# Tuning a minibinder against SixA

The surface this binder covers on SixA, a bacterial phosphohistidine phosphatase, has two parts. One is a patch of arginines and a lysine beside a loop bearing a tryptophan. The other mixes proline and methionines with small polar side chains.

The target sequence: MKNLYLTRHAKSSWGNPGLADIDRPLNGRGKKAAPLMGKLIVDRGENPELLISSPANRAFSTAKEFAKEMGCAETNIIVNRAIYGAGAQQLLNLVQDVDDLYNSIMLFGHNPTFTSFGNMVSGENIMNIVTCGVVRIDFEFSSWKNIDFNSGRMIYYEYPKKYTDTQ

The starting minibinder, 86 residues long: MTDKQLREYLADGVDLSDITEEMSSDAERRDFLRRALVEAERQVREILEAEEAGNPGPSTPIERAVHIRNYQAQAAEARRLLAELE

Co-folded model of the target and the binder:
Amino acid sequence: MKNLYLTRHAKSSWGNPGLADIDRPLNGRGKKAAPLMGKLIVDRGENPELLISSPANRAFSTAKEFAKEMGCAETNIIVNRAIYGAGAQQLLNLVQDVDDLYNSIMLFGHNPTFTSFGNMVSGENIMNIVTCGVVRIDFEFSSWKNIDFNSGRMIYYEYPKKYTDTQ
Amino acid sequence: MTDKQLREYLADGVDLSDITEEMSSDAERRDFLRRALVEAERQVREILEAEEAGNPGPSTPIERAVHIRNYQAQAAEARRLLAELE
């Protein structure tokens, strides 16, 4: 059994046009949503063994907040440049190359590719992974090398608005 | 915001309201939303025209469908937000 989590980065700031896209930071809502969603994963009794992030500031900052909630040192987050600007095939190759010692991994990245990749590996047709949304997909394989399109089962799609409506 | 930045932001799947709430005036919001609407619609046309011409590039049909739905949702959002500013 292999567990794949796809996490789209939390909301980012658009207020500094002088920054390169890769450097755009989380905004205030993103800084609140990331620890909320990280805590949600822990509260479900789930603990992804490996965190892999795009180098984009908004993605890595999201991963750091998840790692903090999980009790994982941020130095253990793997930064993989291939995620930034990846297509679905590149993401599949990345997942297939994960060491089989790990049975659960969480990727932090970007739309629209995370939405399309999630649909392609699970056979689902979700419209959109929102910022800081988490999709879990399970594969009944002993090796990441066997993961392919249409080979997984989407277990859930969670997102911040489900858990922030307190009015 | 440059045209290049606008294209990059739309391609990233941004909710337009996340951008407009950081703006200080309704005039700025209207300008951004009109530009975003035009650009989102242009992107849908380009994908469909490339497909019709037999030259869709390296993306898969599923990837292109997600891109189109994203741009169409942004166009619909732009129209709704513009109507709210009337």

The binder's first two helices and their connecting loop meet the target's Trp14 and its basic residues Arg8, Lys11, Arg24, Arg29 and Arg58. The fourth helix lies across the target's Ala88 and the stretch from Pro112 to Met127.

All structures here are computer models, and all outcomes are predictions drawn from them, with nothing measured. Each mutant puts one edit into the current lead, the best binder so far.

1. With Asp15Gln, predicted binding rises over the starting design, and this mutant becomes the current lead. In the loop after the binder's first helix, aspartate forms a salt bridge with the target's Lys11, while glutamine offers that lysine a hydrogen bond. A neutral partner appears to be enough here, and its longer reach may help.

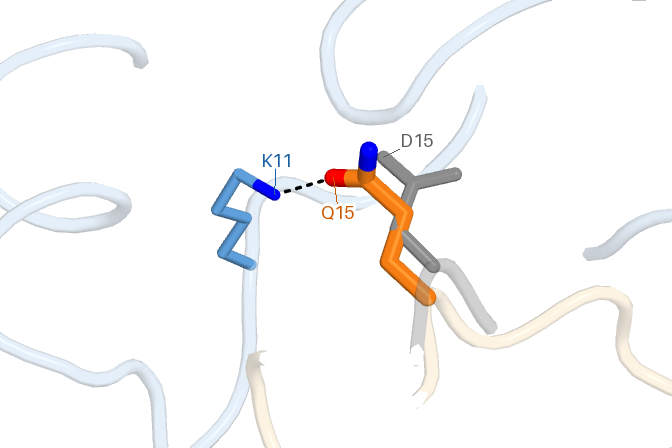
Asp15Gln beside the target's Lys11, with the old side chain in gray, the new one in orange and the target in blue. These views use one predicted model apiece and draw its polar contacts as dashes; the text counts only contacts that most of the models share.

2. Glu22Asp is predicted to bind more loosely than the current lead, so glutamate stays. Both side chains reach from the second helix to hydrogen-bond with the backbone of the target's Trp14 and Gly15. The shorter aspartate, however, rests against Gly15 instead of the target's Ser13 and Trp14, probably a poor trade. The binder's Glu63 also loses touch with the target's Ser116.

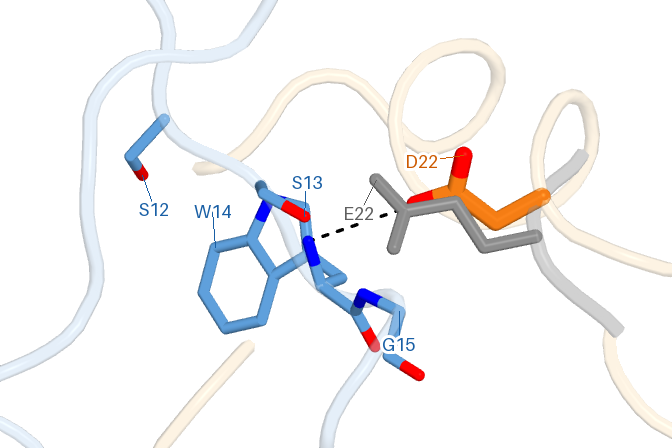
Glu22Asp with the target's Ser12, Ser13, Trp14 and Gly15.

3. Tyr9Met, in the first helix, disfavors binding in the model and is set aside. Either residue lies against the target's Trp14, but a flat ring may suit the tryptophan better than a flexible chain does. The binder's Glu22 also loses its hydrogen bond to the backbone of the target's Gly15.

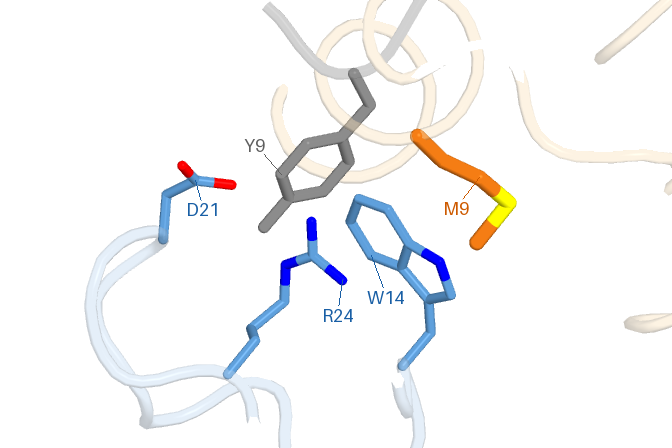
Tyr9Met with the target's Trp14, Asp21 and Arg24.

4. The Glu21Thr edit badly hurts predicted binding and is dropped. Glutamate on the second helix makes a salt bridge with the target's Arg29, which a short, neutral threonine cannot do. That loss is a plausible cause, though the mutant has no reliable modelled position on the target to inspect.

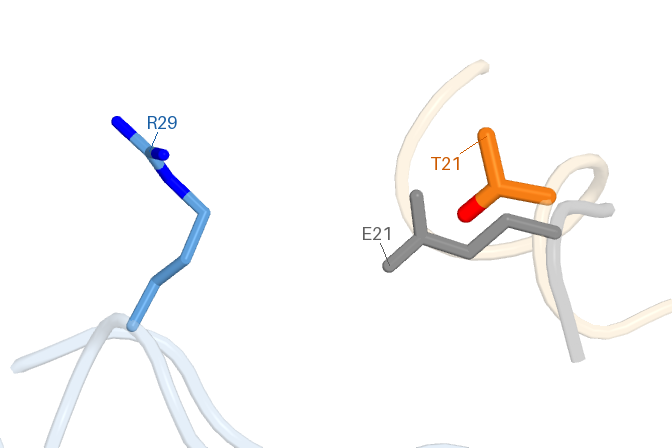
Glu21Thr with the target's Arg29.

5. Computed binding falls sharply with Asp18Gln, so aspartate remains. From the second helix it nestles against the target's Lys11 and forms salt bridges with both Lys11 and Arg29. The mutant cannot be placed with confidence, suggesting that a compact negative charge between these basic residues helps anchor the binder.

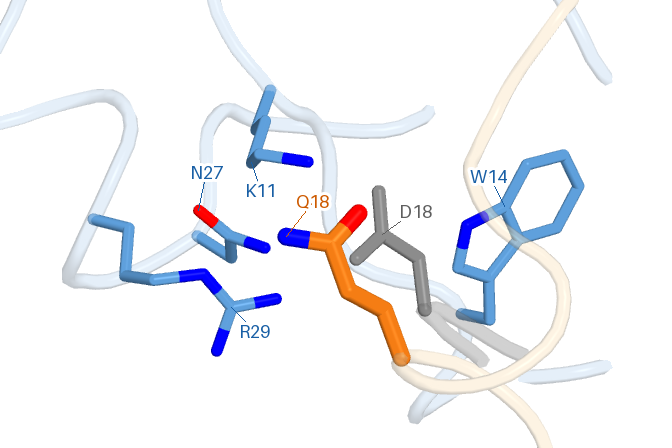
Asp18Gln laid onto the earlier design's pose, with the target's Lys11, Trp14, Asn27 and Arg29.

6. Ser59Gln is expected to bind about as well as the current lead and is not carried forward. Neither side chain at this binder loop position keeps a lasting contact with the target, which probably explains the indifference.

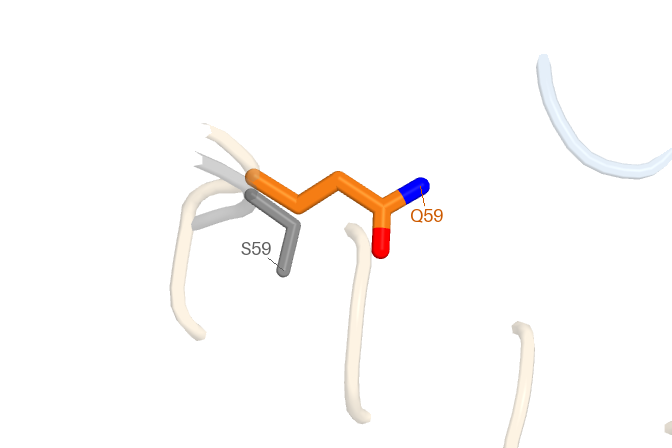
Ser59Gln, with no target residue close enough to draw.

7. Gly13Ala, in the loop after the first helix, strongly disfavors predicted binding and is discarded. The glycine's backbone hydrogen-bonds to the target's Arg8, whereas the mutant yields no dependable complex. Alanine has the same backbone groups to offer, so the contacts do not explain why an added methyl costs so much.

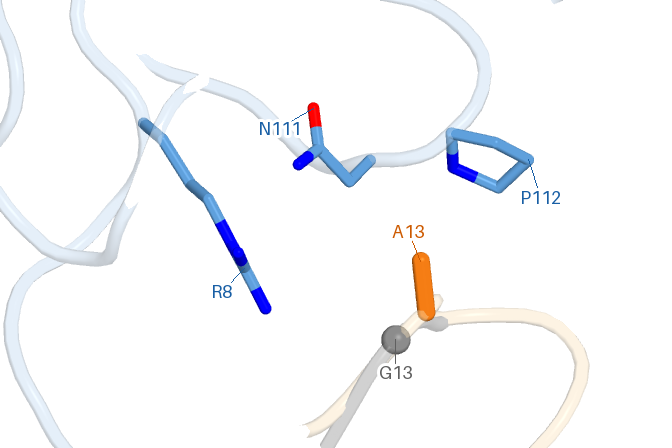
Gly13Ala with the target's Arg8, Asn111 and Pro112.

8. The Ile19Val edit is roughly neutral for modelled binding, and isoleucine stays. Both branched side chains lean from the second helix onto the target's Trp14, so the extra carbon seems dispensable. Elsewhere, the binder's Asp12 gains a salt bridge with the target's Arg24, while the binder's Arg69 loses a hydrogen bond to the target's Asn125.

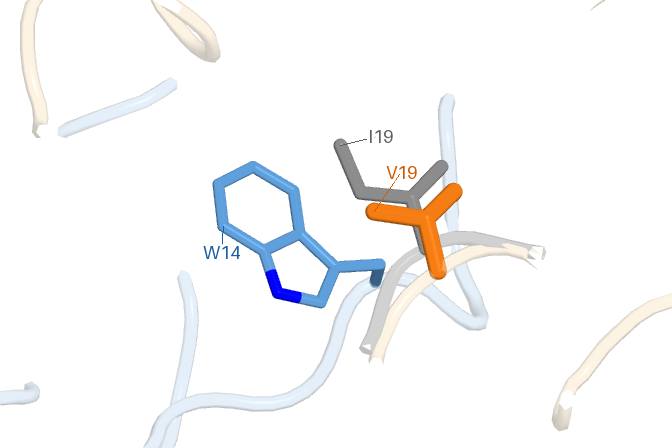
Ile19Val with the target's Trp14.

9. With Asp12Gln, predicted binding rises, giving a new current lead. This first-helix position keeps its backbone hydrogen bond to the target's Arg8 and adds hydrogen bonds to the target's Asp21 and Arg24. An amide can both donate and accept, so it may suit this mix of charges better than aspartate, whose salt bridges come and go between models.

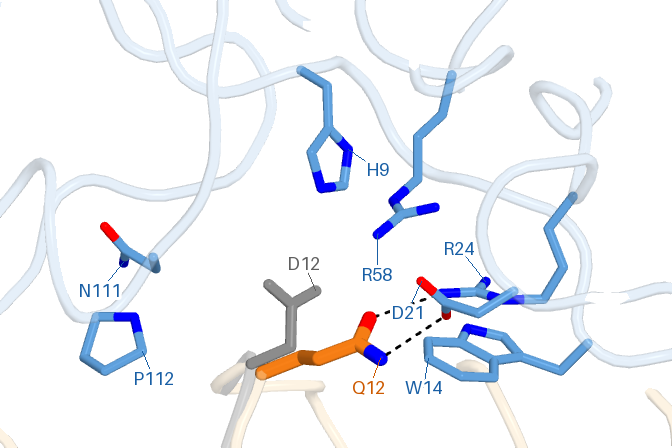
Asp12Gln among target residues including Trp14, Asp21, Arg24 and Arg58.

10. Tyr9Pro is predicted to be a looser binder than the current lead and is not kept. Proline still touches the target's Trp14, but like methionine it lacks an aromatic ring, and it may also strain the first helix. The salt bridge between the binder's Asp18 and the target's Arg29 disappears too.

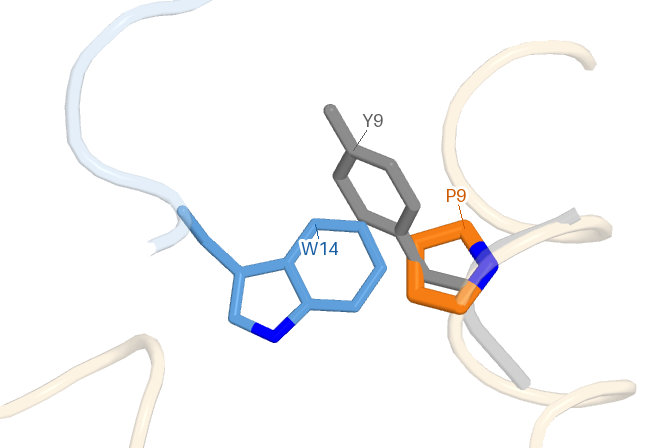
Tyr9Pro with the target's Trp14.

11. Ile62Asn, in the fourth helix, disfavors computed binding, so isoleucine remains. It sits against the target's Ser116 and Met120, while asparagine reaches only Met120, and a polar amide is probably a poorer neighbor for methionine. The binder's Arg69 also gives up its hydrogen bond to the target's Asn125.

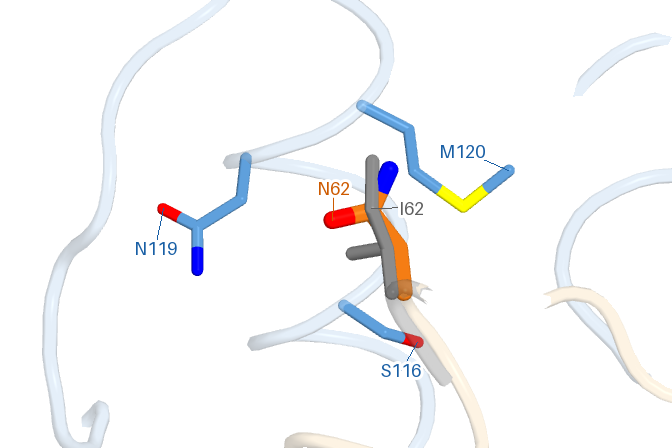
Ile62Asn with the target's Ser116, Asn119 and Met120.

12. The Glu63Met edit severely hurts predicted binding and is dropped. This fourth-helix glutamate hydrogen-bonds to the backbone of the target's Ala88 and lies against its Ser116. Methionine has no carboxylate for such a bond, which may matter, but the mutant's placement is too uncertain to tell.

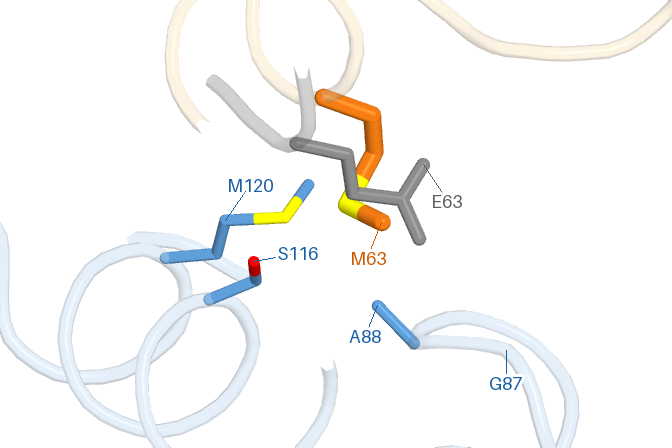
Glu63Met with the target's Gly87, Ala88, Ser116 and Met120.

13. Modelled binding drops with Glu22Tyr, leaving the current lead unchanged. Tyrosine spreads over the target's Ser13, Trp14 and Gly15 and hydrogen-bonds to Ser13, but forfeits glutamate's bonds to the backbone of Trp14 and Gly15. Together with the aspartate result, this suggests that the target's loop prefers glutamate's combination of reach and a carboxylate tip.

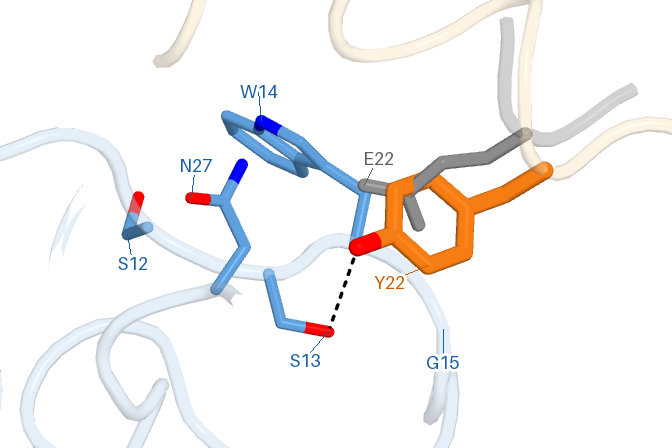
Glu22Tyr with the target's Ser12, Ser13, Trp14, Gly15 and Asn27.

14. Gln12His is expected to bind far more loosely than the current lead, so glutamine stays. Glutamine bonds to the target's Asp21 and Arg24, and through its backbone to Arg8, while the histidine mutant settles into no trustworthy arrangement. A rigid ring may be unable to put its polar atoms where the flexible amide does.

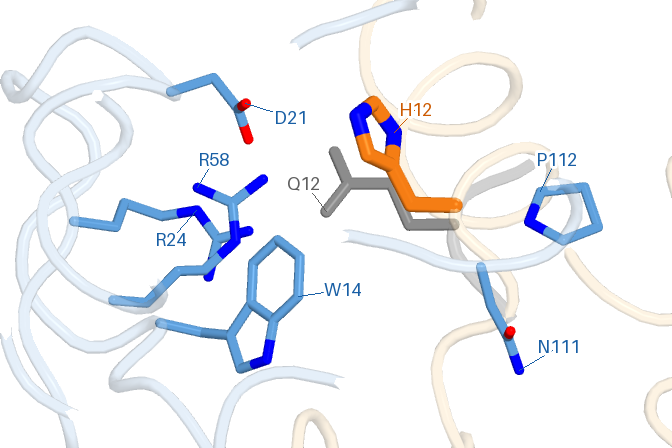
Gln12His among target residues including Trp14, Asp21, Arg24 and Arg58.

15. Gly13Asp, in the loop after the first helix, favors predicted binding and joins the current lead. The backbone hydrogen bond to the target's Arg8 survives, and aspartate adds a salt bridge to it, plus a hydrogen bond and close contact with the target's Asn111. Given the alanine result, a side chain here may pay its way only by engaging these polar partners.

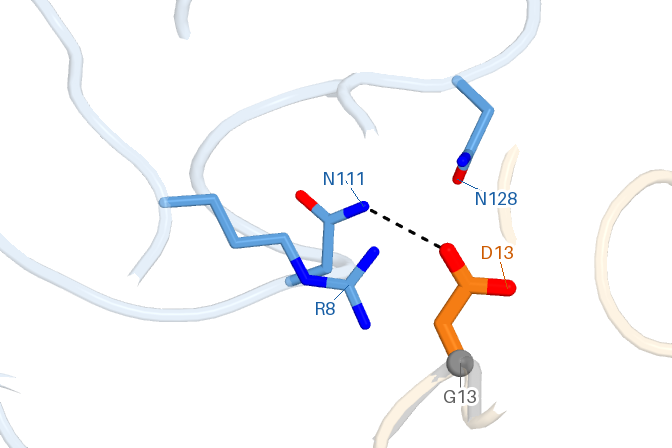
Gly13Asp with the target's Arg8, Asn111 and Asn128.

16. The Asn70Met edit helps computed binding and is kept. On the fourth helix, asparagine only grazes the target's Pro112, Met127 and Asn128. Methionine settles onto Pro112, plausibly a better match for that nonpolar ring. The binder's Asp13 also gains close contact with the target's Arg8, as does the binder's Glu63 with the target's Met120.

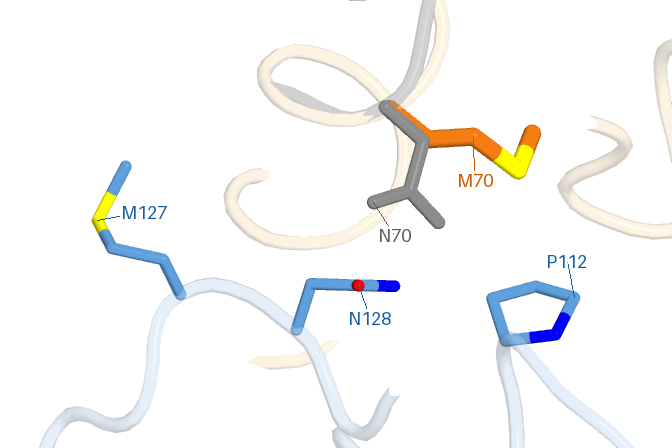
Asn70Met with the target's Pro112, Met127 and Asn128.

The best design overall is Asp12Gln/Gly13Asp/Asp15Gln/Asn70Met. It is predicted to bind far better than the start, and its interface is modelled with confidence.

The final sequence: MTDKQLREYLAQDVQLSDITEEMSSDAERRDFLRRALVEAERQVREILEAEEAGNPGPSTPIERAVHIRMYQAQAAEARRLLAELE

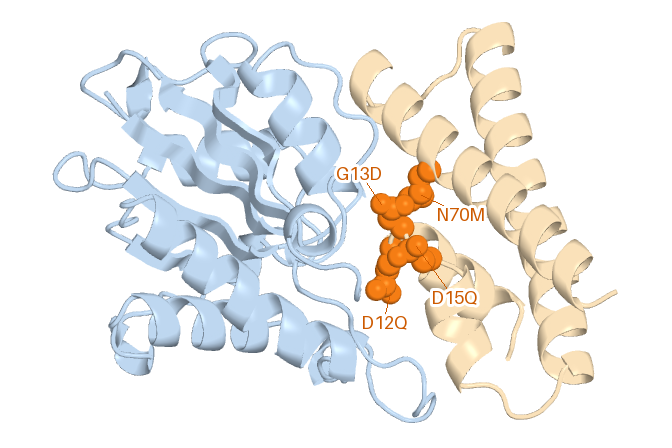
The whole final complex, with the target in pale blue, the binder in pale orange and the side chains that differ from the start as orange spheres.

So what does SixA want from a binder? At its basic patch, the predictions favor acids in particular places: binder Asp13 at the target's Arg8, binder Asp18 between its Lys11 and Arg29, and binder Glu21 at its Arg29. More negative charge is not always better, since neutral glutamine outranks aspartate at binder positions 12 and 15.

Around the target's Trp14, the models favor an aromatic tyrosine at binder position 9, isoleucine or valine at 19, and glutamate at 22. Along the fourth helix, they prefer nonpolar binder residues Ile62 and Met70 against the target's Met120 and Pro112 respectively. They also favor keeping binder Glu63, although its bond to the target's Ala88 is absent from the final model. The binder's Val14, Thr60, Val66, His67 and Arg69 make contact too, but remain untested.

The predictions argue most strongly against removing the acids at binder positions 18, 21 and 63, or placing histidine at 12 or alanine at 13. They also discourage giving up the ring at 9, shortening or enlarging the glutamate at 22, and putting a polar amide at 62.